Antibody Fv variants against an SbsA Ig-like domain protein

Target, an SbsA Ig-like domain-containing protein from Pseudomonadota: MPVDPITATIIGSVVGSVIQEVNNLPPPSAPVPIEGVPRMLPENTLRGEMIVFSPTSAAVNGEMRMLAPGVQIRDPFNMVVLPGMLRQQVPVRYQTDPSGAISKVWVLSQREAAQP

Starting Fv: VH: EVQLVESGGGLVQPGGSLRLSCAASGFTFSNNWMNWVRQAPGKGLEWVGEIQIKGAAYTTHYAESVKGRFTISRDDSKNSLYLQMNSLKTEDTAVYYCARLLWNEWDDDDEEDLFAPWGQGTTVTVSS VL: DIVMTQTPLSLSVTPGQPASISCKSSQSRGDSDVNMFINWVLQKPGQSPQRLIYEVSNLDSGVPDRFSGSGSGTDFTLKISRVEAEDVGVYYCMQMRTPATFGQGTKLEIK

The two are predicted to dock like this:
């Protein structure tokens, strides 16, 4: 069975499992990095925990929400990513369009999520 | 191959308790919300409740008809879903299904999502 | 809770003829109707339920293209363009916003 390149990239970026092995502890599962790049987020964003179910649907804080056509998702390094990369629950800031569908998403680093 | 196998059904008197189990395989159980759905004899489907994932503190929600009497739990290390049913009533007589209701087919590398969204069910009979 | 009302509750169809099942919700979500998530589920005789359509109009893999879903707001429809013997069973609409709720079901039979 071929491994999804996106999944392989995510697995490879969790190199911290080597450090956890030295301490004989299972690695903590961390879906987002501790830090990303410095960036300015729009003031009128909503905050939540998000998981994507399909190209058109997600949940935020346990509530089903539609993803707008052309939804723009940026990771903690401010790179545009596909919705399929949010297969685990991650902290986000987001905006909705006039119809109420989610139109822009910023996946937060751990440090960003700790800020008010 | 996605599989959900329910067990633990049986005959119980009104006011009694029963615990159902669901063994899951073929998908990443810990990333998926899980549900119980029931069907009384000759009747339609009724959603019983859901349990969310660890990142959501395993939040649960219940249909009003079972709230306060039923408790959903999960053990991600065992890929298992549970339904604890207390203070059972004759109206709770049904086939109980374990289900993953929010799955999709947009990941073209995951063929198991095509075939087995619900278990076969386990029968609970509540009668004197 | 959102109540889902199906019509008809029973449908008898000559093979090769179309069928249509209506599902109406007691309310639209207040923020927009794009956030009303409707699935269609079929339970064939003696089998567990299976999803046919998700998010109003998307066919699951392996579902014949003679099935279609449509609707918006509070009104949703499942259509079968040409009913075949394998289509017998009970069809349920289901809304996915917590608490999830099902319609009463529509039994499809062959004349």
């Amino acid at each position: 069975m071929p491994v999804d390149p996106i999944t392989a990239t995510i697995i490879g970026s969790v190199v911290g499992s080597v450090i956890q092995e030295v301490n004989n502890l299972p690695p903590p599962s961390a879906p987002v990095p501790i830090e990303g790049v410095p960036r300015m987020l729009p003031e009128n964003t909503l905050r939540g925990e998000m998981i994507v179910f399909s190209p058109t649907s997600a949940a935020v804080n346990g509530e089903m929400r539609m993803l707008a056509p052309g939804v723009q998702i940026r990771d903690p390094f401010n790179m545009v990513v596909l919705p399929g990369m949010l297969r685990q629950q991650v902290p986000v800031r987001y905006q909705t369009d006039p119809s109420g569908a989610i139109s822009k998403v910023w996946v937060l680093s751990q440090r960003e999520a700790a800020q008010p | 191959e996605v599989q959900l196998v329910e067990s633990g059904g049986g005959l119980v008197q009104p006011g009694g308790s029963l615990r159902l189990s669901c063994a899951a395989s073929g998908f990443t159980f810990s990333n998926n919300w899980m549900n119980w759905v029931r069907q009384a004899p000759g009747k339609g489907l009724e959603w019983v409740g859901e349990i969310q994932i660890k990142g959501a503190a395993y939040t649960t929600h219940y249909a009003e008809s079972v709230k306060g009497r039923f408790t959903i739990s999960r053990d991600d290390s065992k890929n298992s879903l549970y339904l604890q049913m207390n203070s059972l009533k004759t109206e709770d007589t049904a086939v109980y299904y374990c289900a993953r209701l929010l799955w999709n087919e947009w990941d073209d590398d995951d063929e198991e999502d095509l075939f087995a969204p619900w278990g076969q069910g386990t029968t609970v009979t509540v009668s004197s | 809770d959102i109540v889902m009302t199906q019509t008809p509750l029973s449908l008898s169809v000559t093979p090769g003829q179309p069928a249509s099942i209506s599902c109406k919700s007691s309310q639209s979500r207040g923020d927009s109707d794009v956030n009303m998530f409707i699935n269609w589920v079929l339970q064939k005789p003696g089998q567990s339920p299976q999803r046919l359509i998700y998010e109003v109009s998307n066919l699951d893999s392996g579902v014949p293209d003679r099935f279609s879903g449509s609707g918006s707001g509070t009104d949703f429809t499942l259509k079968i363009s040409r009913v075949e013997a394998e289509d017998v069973g009970v069809y349920y609409c289901m809304q996915m916003r917590t608490p999830a709720t099902f319609g009463q079901g529509t039994k499809l039979e062959i004349k």

The site centres on target strands carrying Phe53, Ser57 and Glu63 to Met66. At the start, heavy chain (HC) Trp33 and Leu102 meet target Phe53, HC Trp106 lies against target Pro55 and Pro83, and light chain (LC) Phe37 covers target Met64 to Met66. Salt bridges join HC Asp107 to target Arg87 and LC Arg97 to target Glu63. Numbering runs sequentially along each chain.

All structures and binding changes here are computed, with nothing measured at the bench. Each mutant is made from and compared with the template, the best design up to that point.

With HC p.Asn31Gly/p.Asn104Asp, affinity for the target will probably fall sharply. In the template, HC Asn104 in CDR-H3 hydrogen-bonds to the backbone of target Phe53, while HC Asn31 only grazes the site. Aspartate cannot donate a side-chain hydrogen bond, which may matter, but the mutant has no reliable pose in which to check this.

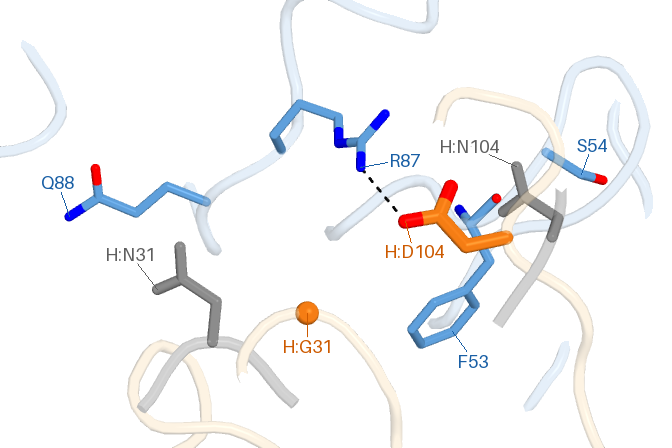
HC p.Asn31Gly/p.Asn104Asp near target Phe53, Ser54, Arg87 and Gln88, with old side chains gray, new ones orange and target residues blue. Dashes in these pictures mark polar contacts in a single prediction; the text counts only contacts that most of the models share.

Next is HC p.Asn31Gly/p.Gly55Ile/p.Ala56Asp. This binder is predicted to bind far more weakly than the template. HC Gly55 in CDR-H2 uses its backbone to hydrogen-bond to target Gln89, which HC Ala56 also brushes. A branched side chain and a new charge might disturb that close approach, though the mutant cannot be placed with confidence.

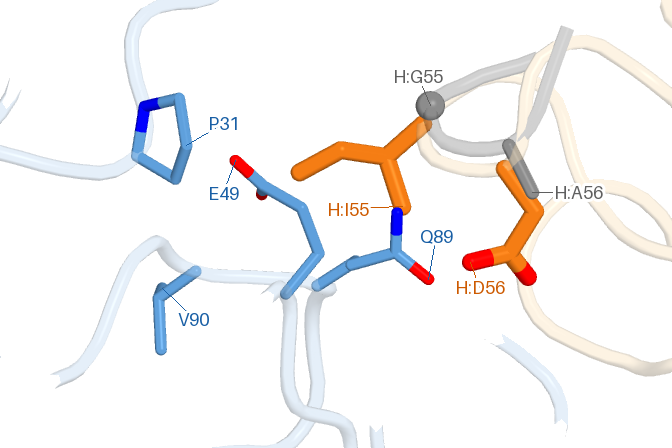
HC p.Gly55Ile/p.Ala56Asp laid onto the template's pose, near target Glu49, Gln89 and Val90.

HC p.Gln52Arg/LC p.Ser32Asp: predicted binding improves over the template. HC Gln52 hardly reaches target Gly62, whereas the longer arginine hydrogen-bonds to its backbone. In CDR-L1, LC Ser32 gives up a bond to the backbone of target Ser99, and the aspartate sits lightly against target Arg65, where opposite charges may help. The pose shifts, and neither replacement can be credited alone. This mutant becomes the template.

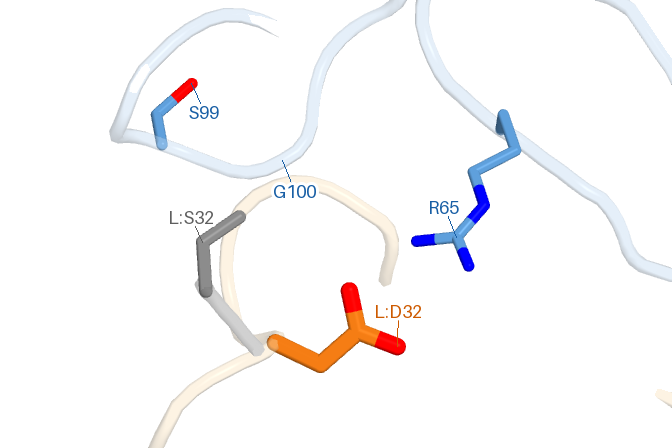
LC p.Ser32Asp with target Arg65, Ser99 and Gly100.

In the event of HC p.Leu102Asn/HC p.Asp107Ile/LC p.Val34Met, affinity will probably drop steeply. HC Leu102 rests on target Phe53 and Met64, a greasy patch that should suit a polar amide poorly. LC Val34 leans on target Ser99, and HC Asp107 has no stable partner in this template. Loss of the leucine is a plausible cause, but no dependable complex emerges to confirm it.

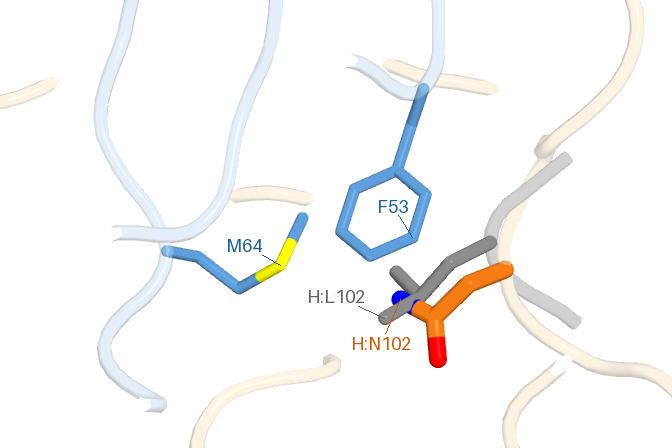
HC p.Leu102Asn beside target Phe53 and Met64.

The next mutant is HC p.Gly55Tyr/p.Trp106Ile/p.Asp107Phe. Its computed binding is much weaker than the template's. The indole of HC Trp106 spans target Val52 to Pro55 as well as Pro83, Gly84 and Arg87, a surface that isoleucine is probably too small to cover. Tyrosine also adds bulk beside target Gln89. The mutant's own placement is uncertain.

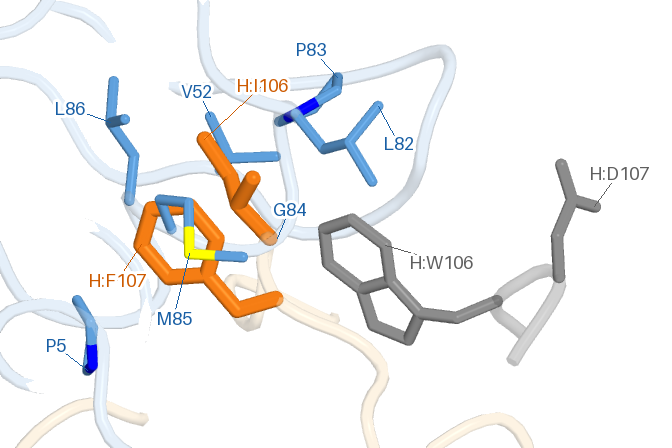
HC p.Trp106Ile/p.Asp107Phe overlaid on the template's pose, with target Val52 and Leu82 to Leu86.

HC p.Gly55Ser/LC p.Asn35Leu: modelled binding deteriorates versus the template. HC Ser55 settles against target Gln89 and hydrogen-bonds to its backbone. LC Asn35 has a light contact with target Met66, while the leucine finds no lasting partner in the shifted pose. The contacts suggest that the cost lies with the leucine, although the pairing cannot establish that.

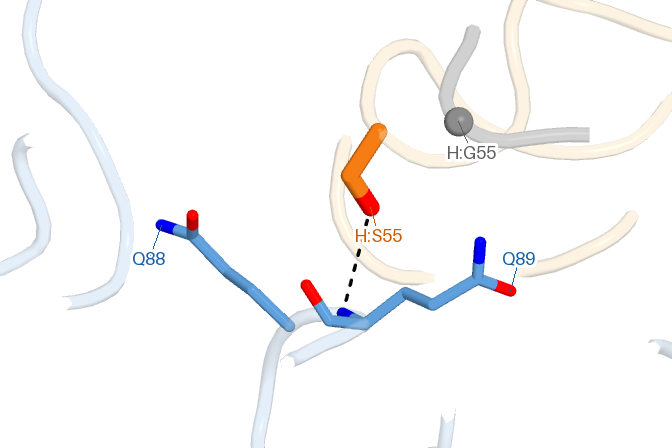
HC p.Gly55Ser next to target Gln88 and Gln89.

With HC p.Arg52Gln/HC p.Glu105Asp/LC p.Asp32Ser, affinity will probably decrease. This amounts to the starting sequence with a shorter acid at HC 105, where neither acid holds a steady contact. The pose shifts, the bond to target Gly62 disappears, and LC Ser32 only skims target Ser99 without recovering its original hydrogen bond. The result is consistent with undoing the earlier gain.

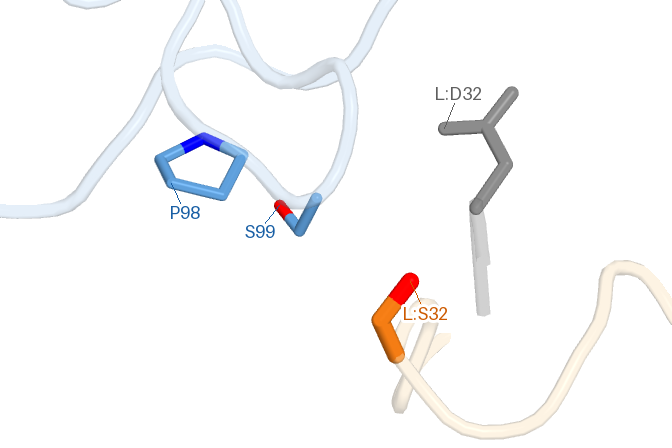
LC p.Asp32Ser near target Pro98 and Ser99, with the template laid onto the mutant's pose.

Next comes HC p.Gly55His/LC p.Val34Thr/LC p.Asn35Asp. This binder is expected to bind far more weakly than the template. It puts a ring beside target Gln89, a hydroxyl where LC Val34 meets target Ser99, and a charge near target Met66. Any of these could be unwelcome, and without a trustworthy pose they cannot be told apart.

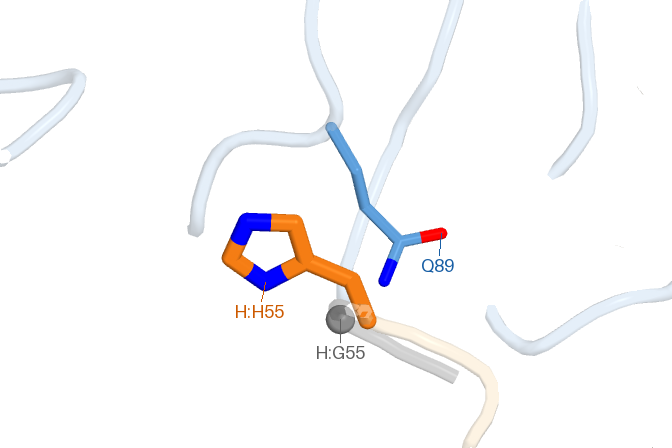
HC p.Gly55His beside target Gln89.

HC p.Trp103Asp/HC p.Asp110Phe/LC p.Phe37Trp: predicted binding deteriorates greatly. LC Phe37 fits against target Ser57, Met64, Arg65 and Met66, where a larger indole may lack room. HC Trp103 lies at the edge of target Phe53, an unpromising neighbour for an acid, and HC Asp110 makes no regular contact. These readings rest on the template, since the mutant finds no convincing position.

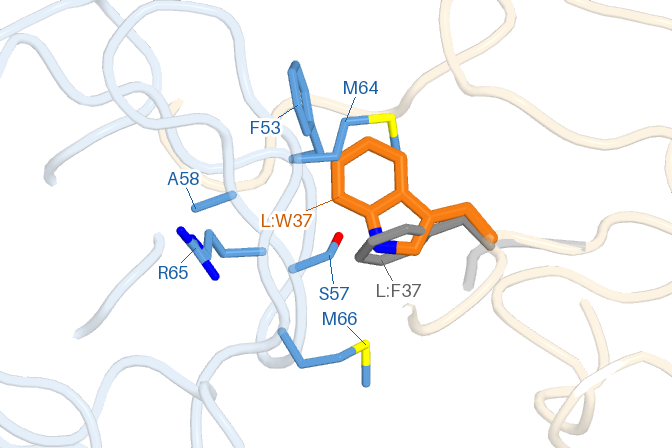
LC p.Phe37Trp placed on the template's pose, among target Phe53, Ser57 and Met64 to Met66.

In the event of HC p.Arg52Thr/LC p.Arg97His, affinity will probably decrease markedly. LC Arg97 in CDR-L3 forms the salt bridge with target Glu63, and HC Arg52 bonds to the adjacent target Gly62. Threonine is short and histidine mostly neutral, so both links are likely to go, though the new contacts remain unresolved.

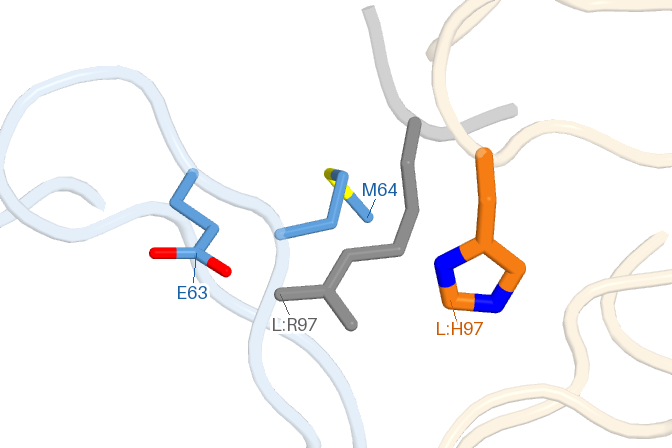
LC p.Arg97His with target Glu63 and Met64.

The next mutant is HC p.Arg52Gln/HC p.Gly55Ser/LC p.Pro99Lys. It is predicted to bind more strongly than the template. HC Ser55 nestles against target Gln88 and Gln89 and hydrogen-bonds to the latter's backbone. HC Gln52 forfeits the bond to target Gly62, so that bond appears dispensable. Neither proline nor lysine at LC 99 engages the target steadily.

As the pose shifts, HC Ile53 meets target Ile51, and LC Arg97 adds packing against target Glu63 and a backbone-to-backbone bond with target Met64. LC Glu55 loses its bond to target Ser54. Removing the proline may let CDR-L3 settle differently, and serine may be small enough to fit while adding a hydroxyl. Serine also appears in a weaker mutant, however, so the gain belongs to the combination. All three replacements are carried into the new template.

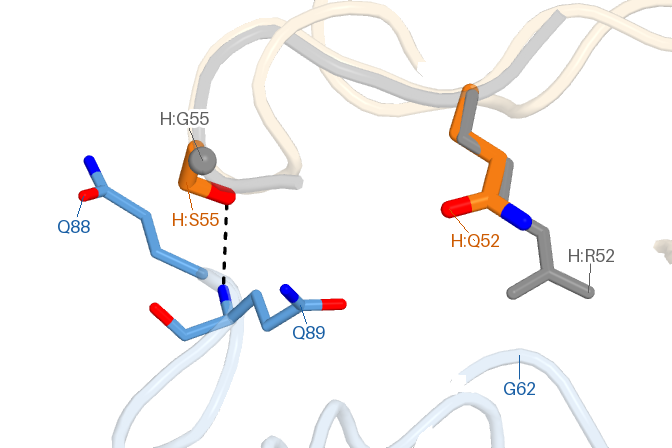
HC p.Arg52Gln/p.Gly55Ser near target Gly62, Gln88 and Gln89, with the earlier binder laid onto the mutant's pose.

HC p.Asn104Ile/p.Trp106Thr: computed binding deteriorates versus the template. HC Ile104 presses on target Phe53, which the asparagine only brushes. HC Thr106, however, keeps just a glancing contact with target Arg87, in place of the tryptophan's broad coverage and backbone hydrogen bond. The pose moves and the salt bridge from HC Asp107 to target Arg87 breaks. The added packing seems too little to offset these losses.

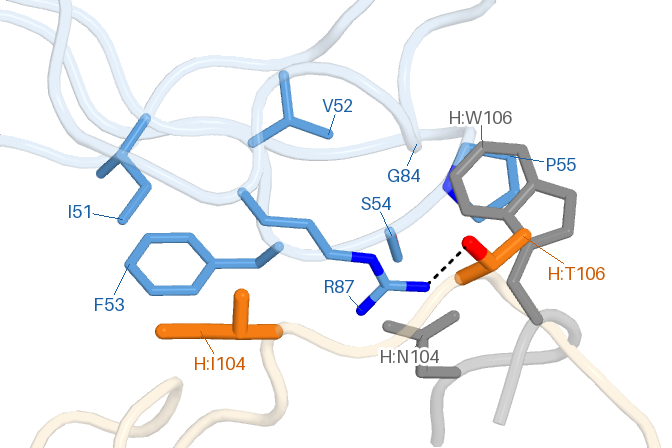
HC p.Asn104Ile/p.Trp106Thr with target Ile51 to Pro55, Gly84 and Arg87.

With HC p.Trp33Thr/p.Ile53Phe/p.Trp106Tyr, affinity will probably fall a long way. HC Trp33 in CDR-H1 covers target Phe53, Ala59 and Gly62, and HC Ile53 sits against target Ile51. Shrinking both tryptophans while enlarging the isoleucine plausibly spoils the fit around target Phe53. No credible binding mode is found for the mutant.

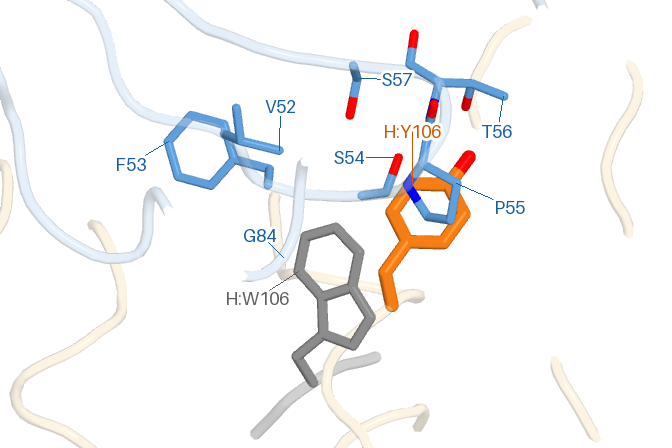
HC p.Trp106Tyr superposed on the template's pose, with target Val52 to Ser57 and Gly84.

Next is HC p.Asn31Ser/p.Ala56Tyr/p.Asn104Pro. This binder is modelled as binding much more weakly than the template. All three original residues touch the target only lightly, and the mutant's pose is unsettled, so contacts do not explain the drop. Proline might distort CDR-H3, or tyrosine might crowd target Gln89.

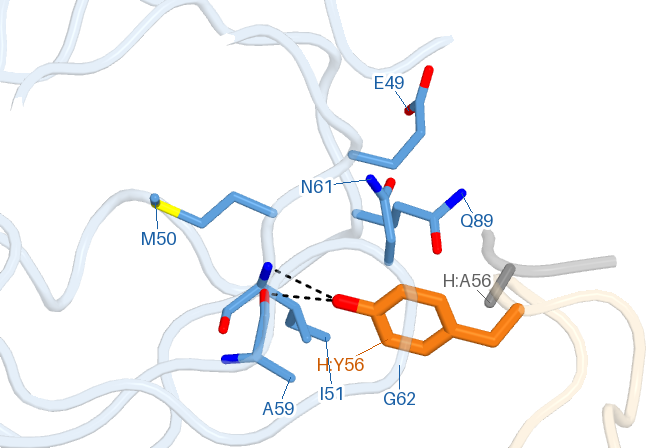
HC p.Ala56Tyr near target Glu49 to Ile51, Gly62 and Gln89.

HC p.Trp106Thr/LC p.Met96Phe: predicted binding deteriorates severely. HC Thr106 again retains only a trace of contact with target Arg87, and the HC Asp107 salt bridge again goes. The shifted pose does bring LC Phe96 against target Met64, HC Ile53 against target Gln88 and HC Asn104 against target Phe53, and it restores the bond from LC Glu55 to target Ser54. Both mutants with this threonine lose ground despite gains elsewhere, which points to the missing indole.

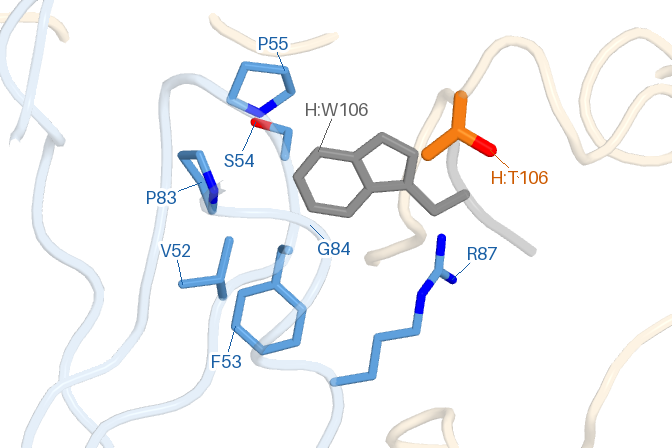
HC p.Trp106Thr among target Val52 to Pro55, Pro83, Gly84 and Arg87.

In the event of HC p.Ser55Leu/LC p.Val34Lys/LC p.Phe37Asn, affinity will probably plunge. In this template LC Val34 tucks against target Met66 and Ser99 to Ala101, next to the strand surface under LC Phe37. A long cation and a small amide would be poor substitutes for that nonpolar packing, and leucine removes the hydroxyl near target Gln89. The mutant's structure is too uncertain to apportion the loss.

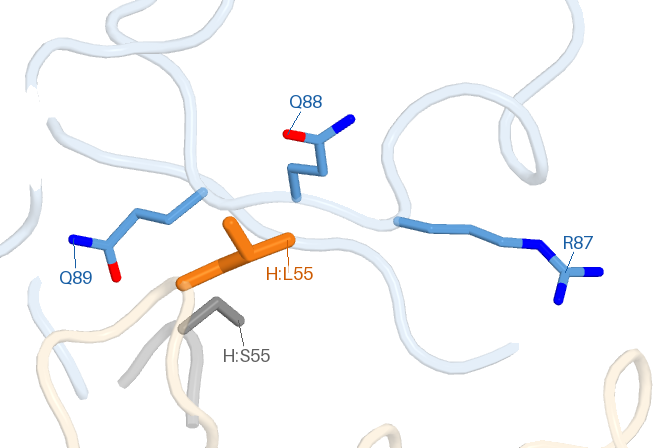
HC p.Ser55Leu beside target Arg87, Gln88 and Gln89.

Next comes HC p.Ser55Gln/HC p.Trp106Tyr/LC p.Asp31Leu. This binder is expected to bind far more weakly than the template. HC Gln55 bonds to target Gln89 through its own backbone but lacks the serine's packing. HC Tyr106 keeps the tryptophan's contacts except target Val52, and LC 31 has no steady partner before or after. LC Arg97 loses its packing against target Glu63, while HC Asn104 and Glu105 gain contacts along target Phe53 and Ser54. These modest changes do not readily explain so large a drop.

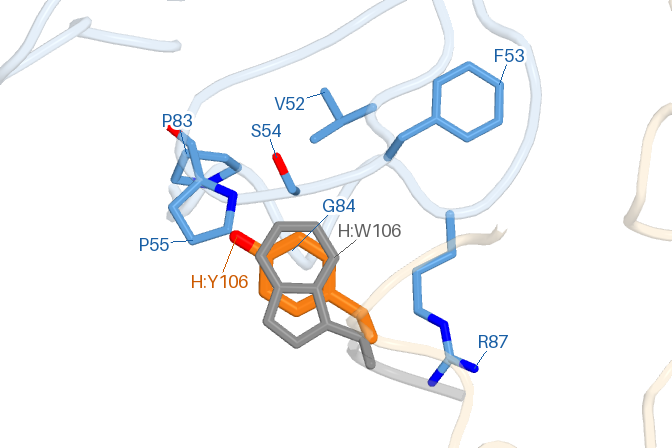
HC p.Trp106Tyr among target Val52 to Pro55, Pro83, Gly84 and Arg87.

The best design of the series differs from the start by HC p.Gly55Ser/LC p.Ser32Asp/LC p.Pro99Lys. Its predicted binding is far better than that of the starting Fv, and its interface is modelled with moderate confidence.

Its sequence: VH: EVQLVESGGGLVQPGGSLRLSCAASGFTFSNNWMNWVRQAPGKGLEWVGEIQIKSAAYTTHYAESVKGRFTISRDDSKNSLYLQMNSLKTEDTAVYYCARLLWNEWDDDDEEDLFAPWGQGTTVTVSS VL: DIVMTQTPLSLSVTPGQPASISCKSSQSRGDDDVNMFINWVLQKPGQSPQRLIYEVSNLDSGVPDRFSGSGSGTDFTLKISRVEAEDVGVYYCMQMRTKATFGQGTKLEIK

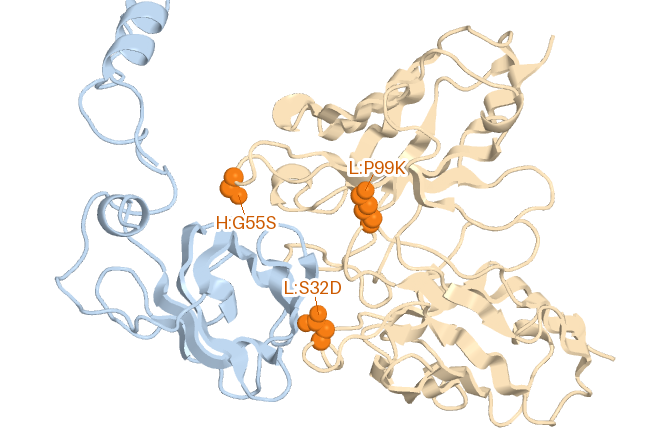
The whole final complex, with the target pale blue, the binder pale orange and side chains that differ from the start as orange spheres.

For this target, the predictions favor a nonpolar core. HC Trp33 and Leu102 surround target Phe53, HC Trp106 reaches from target Val52 across Pro55 to Pro83, and LC Val34 and Phe37 flank target Met66. They also favor polar anchors around that core: LC Arg97 against target Glu63, HC Asp107 against target Arg87, LC Glu55 bonding to target Thr56 and Ser57, and the LC Asn35 amide at the backbone of target Met66 and Gly100. Beside target Gln89, the preferred design has a small serine at HC 55, accompanied by LC Asp32 and Lys99, whose separate contributions are unknown.

The predictions disfavor mutants with anything larger than serine at HC 55, a smaller side chain at HC 106, polar residues in the core, or a replacement of LC Asn35, Phe37 or Arg97. Every mutant changes several positions at once, so these preferences are inferences, best supported at HC 55 and HC 106, where the pattern recurs with different accompanying replacements.